# Antibody variants against a phage envelope protein from Bacteroidota

Target, a phage envelope protein from Bacteroidota (possibly a single domain): MFTLDQINATHAKVKSGADFPQYVQDMKQLGVVAYEMYVTDGHARYVGVGQELRSEPVRPPQFIAVHGDKQALEHALSMHQRGQTDYPTFCRQAAEAGVEKWTTRTVELTCTYYDLQGQVLLVEAIPLPAGQ

Starting antibody Fv, with VH and VL each numbered sequentially: VH: QVQLVQSGAEVKKPGSSVKVSCKASGGTSSRYYDHWVRQAPGQGLEWMGGIDLSVGLTDYNQRFKGRVTITADESTSTAYMELSSLRSEDTAVYYCARSYKFFLILGPMEYWGQGTLVTVSS VL: DIVMTQTPLSLSVTPGQPASISCRSSQSYVNDMGISQIHWYLQKPGQSPQLLIYFASIRASGVPDRFSGSGSGTDFTLKISRVEAEDVGVYYCMQMMKGPSTFGQGTKLEIK

Predicted complex (target, then binder):
């Protein structure tokens, strides 16, 4: 059984050394099977075996486009990765591309982007931590 | 494990162009960003530009004023850098290097090619 | 363009002694996730550069723990707690936060 305090402590470690693949392994060690970020209001959902936790919204709700657009999502990701947008701008662009949420699965090592109808727009493989 | 293998050394005349290739092992994954970096004899490293393999978008160092063209061929897992209007000061070793990109992160240049010496002489 | 200034440009060290290399950026830079995209590379004689430290402080795979990176804002440091003969080469810091990406001038490390 994991708690929000344990999750927050794991997030704090990532801030000081941003190895996202290792963060996914740390979450798996806590018993988190999947975690999701909701584009509408920025809240997160953490799922384990027989357990679910939710964080609070971090912003007012924004509209999500009713139809998913994979190419628009890939473009938004590229723009952010290349340093052209900040995180709030990425979230607005993801909303405009019809992304409701993205789900990180700790066993499968995937990050999956879903539209409002539950359709998959994009699946990204999460690399293993360096040296593994 | 990614390995980057570059085309062989070239000798070019001023005013001509050179196209260096960089073939990657590890298949067709679009999760990478490929950089090009050069090093003149006895000098430091200079970033030239790169290409986001997921969308085909390029970034260029404006110092080269449009002389650099970066492309990729996913079917052969090969990236290319073409430098036009060559000058003697373009004599350098040219490296390709590869960063993973995942979620919102562009990683460091984790993988490097062996380098390609381009000599520009009259 | 962000200018990365390394000091010293040359360093001669007795084996077993520590070494420290400074890297200063012309602008303060941290992205929205709290990550400094400052990386350190080692180019051994006759070789391609190799990744040593990334995101200011994380050792790349296979890098001995005698190497450490630190810093924030505009000031970053690479430290070697005990220099060994295999550490000879040129060390470069680099920023990838704002285009064009830029390298420091390099610091040549030699054994005394």
């Amino acid at each position: 059984m994991f708690t929000l305090d344990q999750i927050n402590a794991t997030h704090a470690k990532v801030k000081s050394g941003a190895d996202f693949p290792q963060y996914v392994q740390d979450m798996k060690q806590l018993g988190v099977v999947a975690y999701e970020m909701y584009v509408t209001d920025g809240h997160a959902r953490y799922v384990g075996v027989g357990q679910e936790l939710r964080s609070e919204p971090v912003r007012p709700p924004q509209f999500i486009a009713v139809h998913g657009d994979k190419q628009a999502l890939e473009h938004a990701l590229s723009m952010h990765q290349r340093g052209q947008t900040d995180y709030p701008t990425f979230c607005r662009q993801a909303a405009e591309a019809g992304v409701e949420k993205w789900t990180t699965r700790t066993v499968e090592l995937t990050c999956t982007y879903y539209d409002l109808q539950g359709q998959v727009l994009l699946v990204e493989a999460i690399p293993l931590p360096a040296g593994q | 494990q990614v390995q980057l293998v570059q085309s062989g050394a070239e000798v070019k005349k001023p005013g001509s162009s050179v196209k260096v290739s960089c073939k990657a092992s590890g298949g067709t994954s679009s999760r990478y960003y490929d950089h090009w970096v050069r090093q003149a004899p006895g000098q430091g490293l200079e970033w030239m530009g790169g290409i986001d393999l997921s969308v085909g978008l390029t970034d260029y160092n404006q110092r080269f004023k449009g002389r650099v063209t970066i492309t990729a061929d996913e079917s052969t897992s090969t990236a290319y850098m073409e430098l036009s209007s060559l000058r003697s000061e373009d004599t350098a070793v040219y490296y390709c290097a590869r960063s993973y990109k995942f979620f919102l992160i562009l990683g460091p240049m984790e993988y490097w090619g062996q380098g390609t010496l381009v000599t520009v002489s009259s | 363009d962000i200018v990365m200034t390394q000091t010293p440009l040359s360093l001669s060290v007795t084996p077993g002694q520590p070494a420290s290399i400074s890297c200063r950026s012309s602008q303060s830079y941290v992205n929205d996730m709290g990550i400094s995209q400052i990386h350190w590379y080692l180019q051994k004689p006759g070789q391609s550069p190799q990744l040593l430290i990334y995101f200011a402080s994380i050792r790349a795979s296979g890098v001995p723990d005698r190497f450490s990176g630190s810093g924030s804002g505009t000031d970053f440091t690479l430290k070697i707690s005990r220099v060994e003969a295999e550490d000879v080469g040129v060390y470069y810091c680099m920023q990838m936060m704002k285009g064009p990406s830029t390298f420091g001038q390099g610091t040549k490390l030699e054994i005394k």

All structures and binding effects described here were computed, and none was measured experimentally.

## Round 1: VH F103I

VH Phe103, in CDR-H3, rested against target Trp102 and made backbone hydrogen bonds to target Gln81 and Glu124. Replacing it with isoleucine was predicted to diminish binding, so the starting sequence remained the working design.

Isoleucine touched target Phe20 and Cys111 and kept the bond to Gln81, but lost Trp102 and Glu124. VH Lys101 also lost its hydrogen bond to target Gln81. A branched aliphatic side chain probably fitted this site less well than a flat ring.

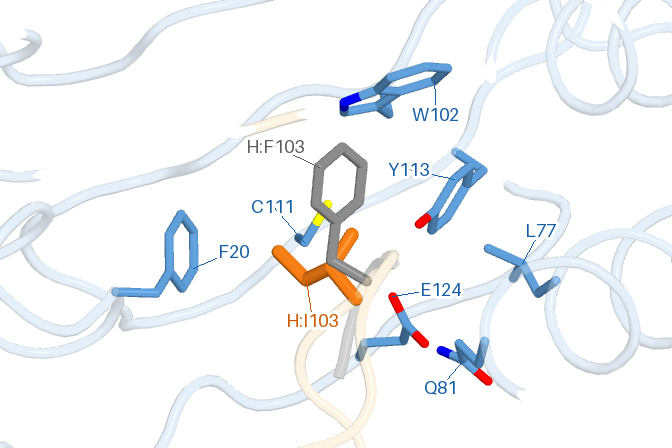
VH F103I is shown with the old side chain in gray, the new one in orange, and target residues including Phe20, Gln81, Trp102 and Glu124 in blue. Each close-up shows one of several predicted models, with close polar atoms joined by dashes; the description keeps to bonds found in a majority of the models.

## Round 2: VL I58L

VL Ile58, in CDR-L2, lay against target Gly17, Ala18 and Asp19. With leucine, predicted affinity was about the same, and isoleucine stayed.

Leucine only grazed target Ala18. Since the reduced contact carried no clear penalty, this packing probably contributed little.

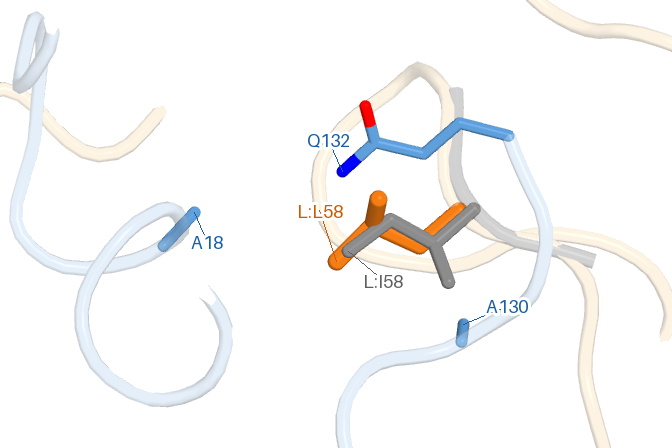
VL I58L is shown near target Ala18, Ala130 and Gln132, with the earlier binder superimposed on the new pose.

## Round 3: VL Y54W

The framework residue VL Tyr54 formed a hydrogen bond with target Asp19. Tryptophan was predicted to be harmless but offered no advantage, and it was not adopted.

The larger ring, which lacks tyrosine's hydroxyl, made no lasting contact with the target. The hydrogen bond appeared dispensable, perhaps because water could satisfy the aspartate equally well.

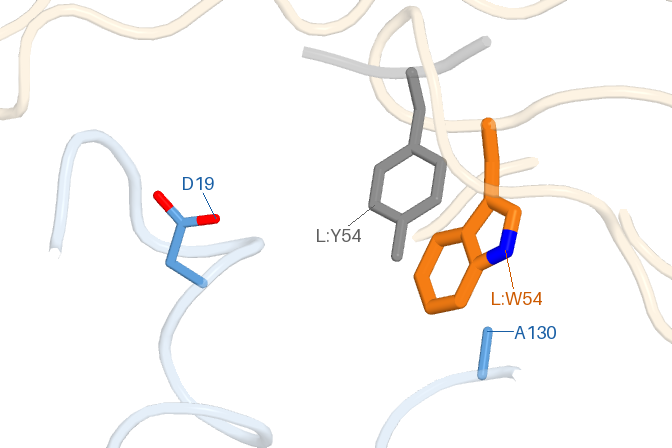
VL Y54W is shown with target Asp19 and Ala130.

## Round 4: VL S101D

VL Ser101, in CDR-L3, had no consistent contact with the target. Replacement with aspartate was predicted to boost binding, and it entered the working design.

The new carboxylate formed a salt bridge with target Arg82, already a partner of VH Asp59. That arginine also gained a hydrogen bond with VH Tyr33, packing from VH Trp47 and a backbone-to-backbone hydrogen bond with VL Gly99, while losing contact with VH Leu57. Arginine's broad, positively charged end can engage several partners at once, so better charge pairing was the likely benefit.

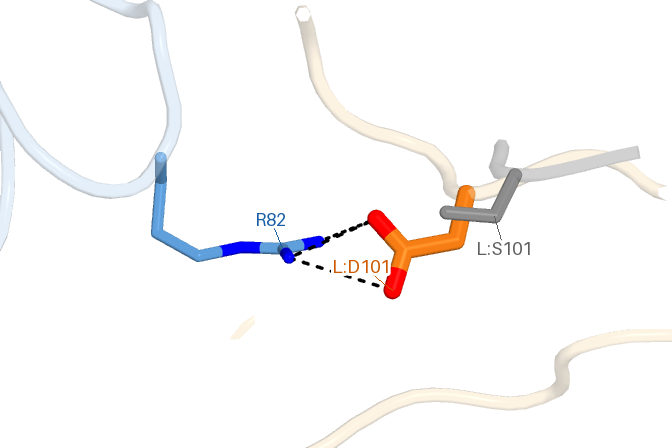
VL S101D is shown with target Arg82.

## Round 5: VH F103H

In the working design, VH Phe103 touched target Trp102 and Cys111 and retained its backbone bonds to target Gln81 and Glu124. Predicted affinity was higher with histidine, which was carried forward.

Histidine preserved those bonds and the Trp102 contact, and it both packed against and hydrogen-bonded to target Tyr113. Next door, VH Phe102 gained target Cys111 and Glu124 and lost Pro21. Taken with round 1, this suggested a site suited to a flat ring, especially one with a polar atom for target Tyr113.

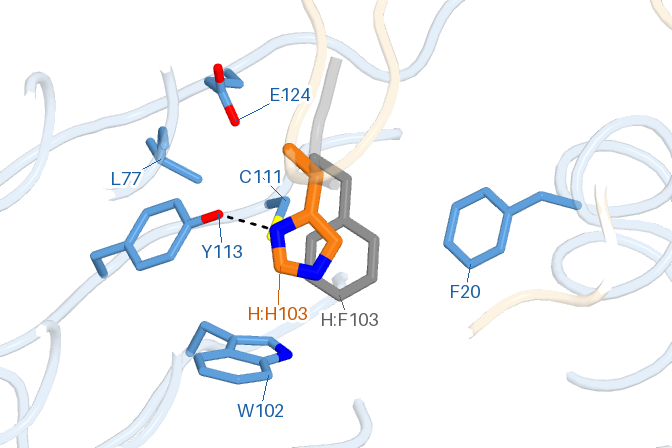
VH F103H is shown among target residues including Trp102, Cys111, Tyr113 and Glu124.

## Round 6: VH R31S

VH Arg31, in CDR-H1, formed salt bridges with target Glu74 and Glu124. Serine left predicted binding essentially unchanged, and arginine was retained.

Serine made no steady contact in their place. The salt bridges may have repaid little more than the cost of shedding water and immobilizing a long side chain.

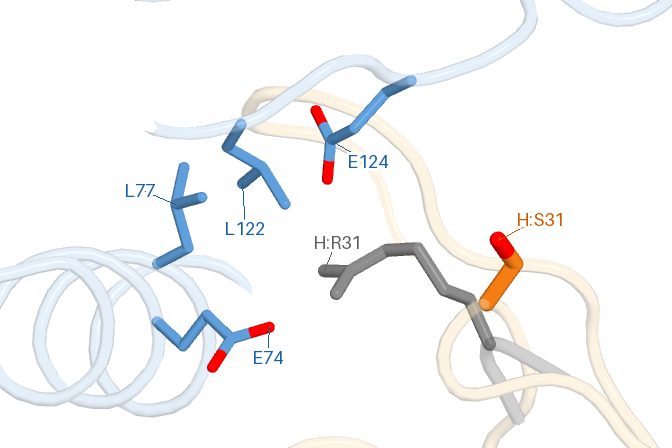
VH R31S is shown with target Glu74, Leu77, Leu122 and Glu124.

## Round 7: VH D52Q

VH Asp52, in CDR-H2, hydrogen-bonded to target Ser78. The replacement with glutamine was predicted to be harmful and was set aside.

Glutamine still bonded to Ser78, but VH Arg31 lost its salt bridge to target Glu74, and VH Lys101 its hydrogen bond to target Gln81. The short, charged aspartate may have helped position the neighboring loops. Given round 6, the lost salt bridge alone was an unlikely explanation.

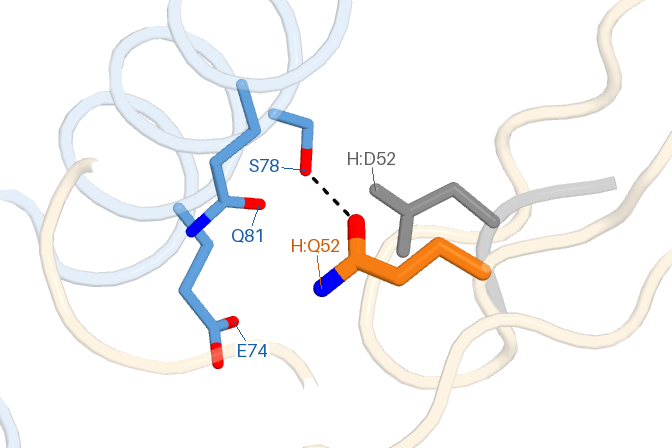
VH D52Q is shown with target Glu74, Ser78 and Gln81.

## Round 8: VH F102P

VH Phe102, in CDR-H3, nestled against target Phe20, Cys111 and the stretch from Glu124 to Pro127. Predicted affinity was lower with proline, so phenylalanine stayed.

Proline only brushed target Phe20 and Gln81. New contacts elsewhere, including VH His103 with target Phe20, did not compensate. The likely cost was uncovering a broad, largely hydrophobic patch, although proline's restricted backbone may also have strained the loop.

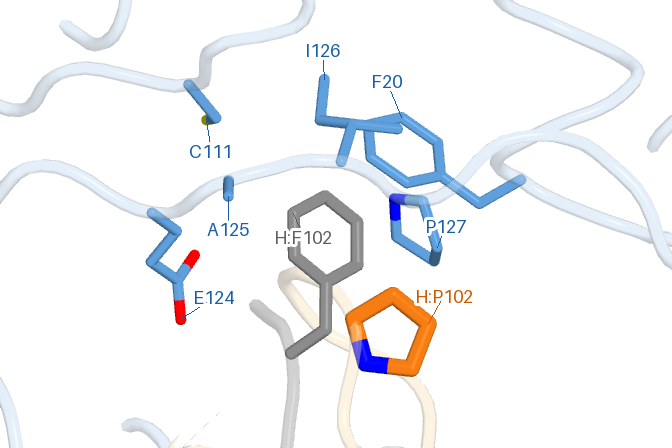
VH F102P is shown with target Phe20, Cys111 and Glu124 through Pro127.

## Round 9: VL S61R

VL Ser61, in CDR-L2, made glancing contact with target Ala130. Arginine was predicted to be neutral and was not kept.

It reached target Gly131 and hydrogen-bonded to the backbone of Gln132, while VL Tyr54 gained contacts with target Ala130. These residues end the target sequence, where flexibility may have made additional contacts worth little.

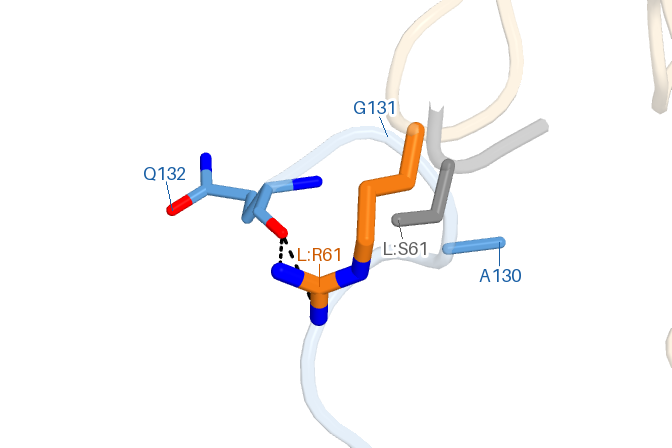
VL S61R is shown with target Ala130, Gly131 and Gln132.

## Round 10: VH G107Y

VH Gly107, in CDR-H3, made no persistent contact with the target. Tyrosine was predicted to be helpful and joined the working design.

Its ring settled against target Pro127. Elsewhere, VH Ser54, VL Asp32 and VL Ile35 gained contact with target Glu74, Asp86 and Ala18, respectively. Target Arg82 lost its hydrogen bond with VH Tyr33 and its contact with VH Trp47, and target Gln81 lost its bond with VH Lys101. Aromatic rings pack well against proline, which plausibly explained the gain, though the wider shifts may have contributed.

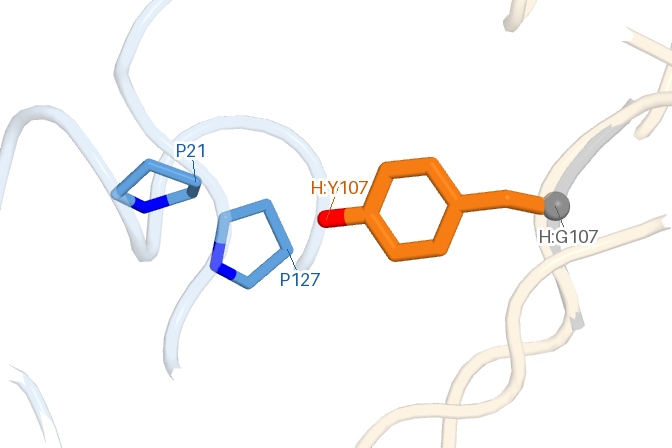
VH G107Y is shown with target Pro21 and Pro127.

## Round 11: VH V55T

VH Val55, in CDR-H2, leaned on target Glu74. Threonine made no appreciable difference to predicted affinity, and valine remained.

Threonine kept the same contact. The two side chains have similar shapes, and the added hydroxyl apparently found no useful partner on the target.

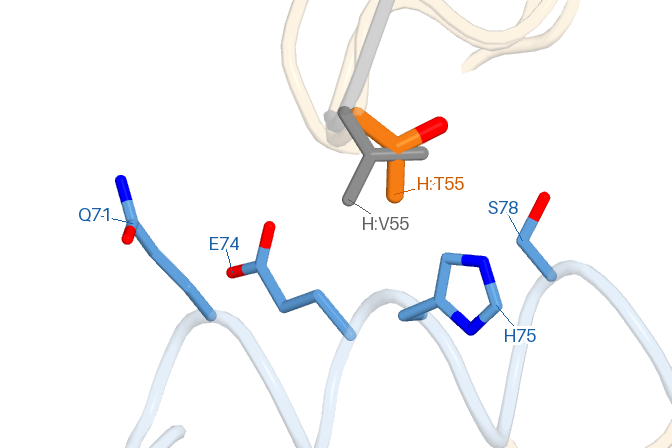
VH V55T is shown with target Gln71, Glu74, His75 and Ser78.

## Round 12: VL M33S

VL Met33, in CDR-L1, touched target Gly17, and their backbones shared a hydrogen bond. Serine was predicted to be harmless, but the working design kept methionine.

The packing disappeared while the backbone bond survived, and VL Tyr29 gained a hydrogen bond to the backbone of target Gly83. Either the methionine side chain mattered little or the new bond offset its loss.

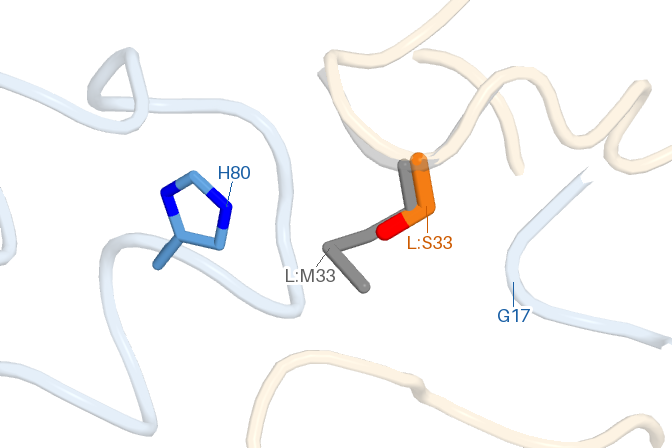
VL M33S is shown with target Gly17 and His80.

## Round 13: VH L106S

VH Leu106, in CDR-H3, lay against target Gln81. Serine was predicted to diminish binding and was not carried forward.

Serine hydrogen-bonded to the backbone of Gln81 instead. Other contacts came and went: VH His103 gained target Cys111, for example, while VH Ile105 lost target Gly17. A small polar group, which must shed water to form its bond, probably could not replace the surface that leucine had buried.

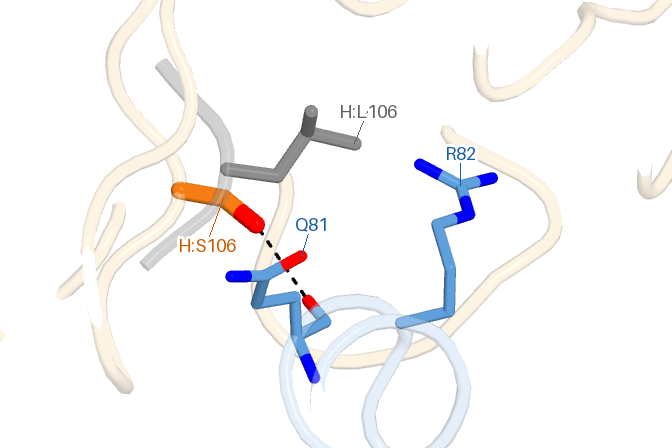
VH L106S is shown with target Gln81 and Arg82.

## Round 14: VL I35L

VL Ile35, in CDR-L1, contacted target Gly17 and Ala18. Predicted affinity held level with leucine, leaving the working design unchanged.

Leucine touched the same residues, suggesting that this surface did not demand a particular branching pattern.

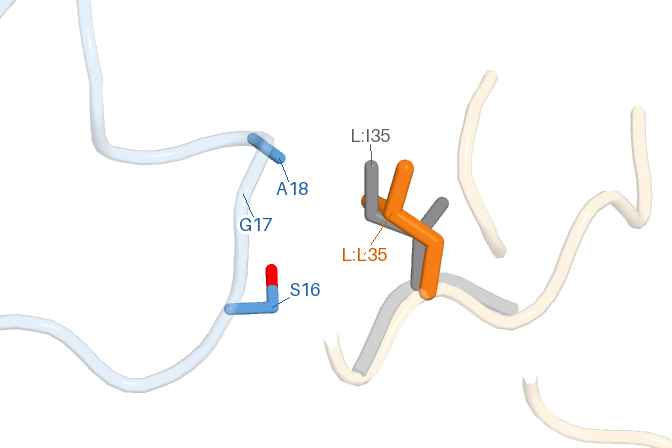
VL I35L is shown with target Ser16, Gly17 and Ala18.

## Round 15: VL I35Q

VL Ile35, still against target Gly17 and Ala18, was next replaced with glutamine. The change was predicted to be neutral, and isoleucine stayed.

Glutamine only skimmed target Val14, Ala18 and Asp19. Contacts shifted elsewhere, with VH His103 gaining a hydrogen bond to target Trp102 and VH Ser54 losing touch with target Glu74. Tolerance of both leucine and glutamine suggested that neither exact shape nor hydrophobicity was essential here.

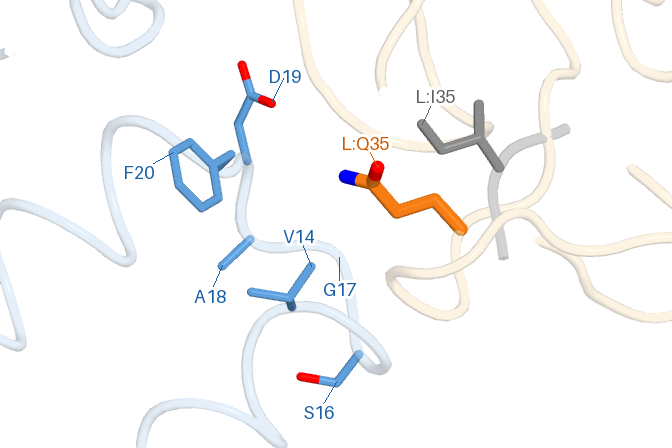
VL I35Q is shown with target residues including Val14, Gly17, Ala18 and Asp19.

## The final design

The best design combined VL S101D, VH F103H and VH G107Y. It was predicted to bind far better than the starting antibody, and its interface was modelled with confidence.

Final sequences: VH: QVQLVQSGAEVKKPGSSVKVSCKASGGTSSRYYDHWVRQAPGQGLEWMGGIDLSVGLTDYNQRFKGRVTITADESTSTAYMELSSLRSEDTAVYYCARSYKFHLILYPMEYWGQGTLVTVSS VL: DIVMTQTPLSLSVTPGQPASISCRSSQSYVNDMGISQIHWYLQKPGQSPQLLIYFASIRASGVPDRFSGSGSGTDFTLKISRVEAEDVGVYYCMQMMKGPDTFGQGTKLEIK

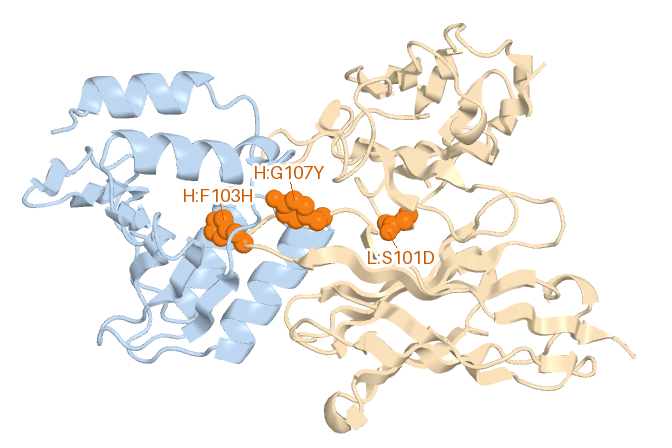
The whole final complex is shown with the target in pale blue, the binder in pale orange, and side chains that differ from the start as orange spheres.

## What this target wants from a binder

The predictions favored an interface centered on CDR-H3 and rich in rings. They preferred phenylalanine at VH 102 for the patch around target Phe20 and Ile126, histidine at VH 103 for target Trp102 and Tyr113, and tyrosine at VH 107 for target Pro127. At VH 106, they favored leucine's hydrophobic bulk against target Gln81. Outside that loop, they favored short acidic side chains: aspartate at VL 101 for target Arg82, and at VH 52 for target Ser78.

The predictions argued against trading the rings at VH 102 and 103 for proline and isoleucine, respectively, shrinking VH Leu106 to serine, or exchanging VH Asp52 for the longer, neutral glutamine. VH 31 and 55 and VL 33, 35, 54, 58 and 61 tolerated the replacements tried, and extra contacts with the target's tail brought no clear benefit. Predicted binding responded most to close packing by CDR-H3 and to well-placed polar partners.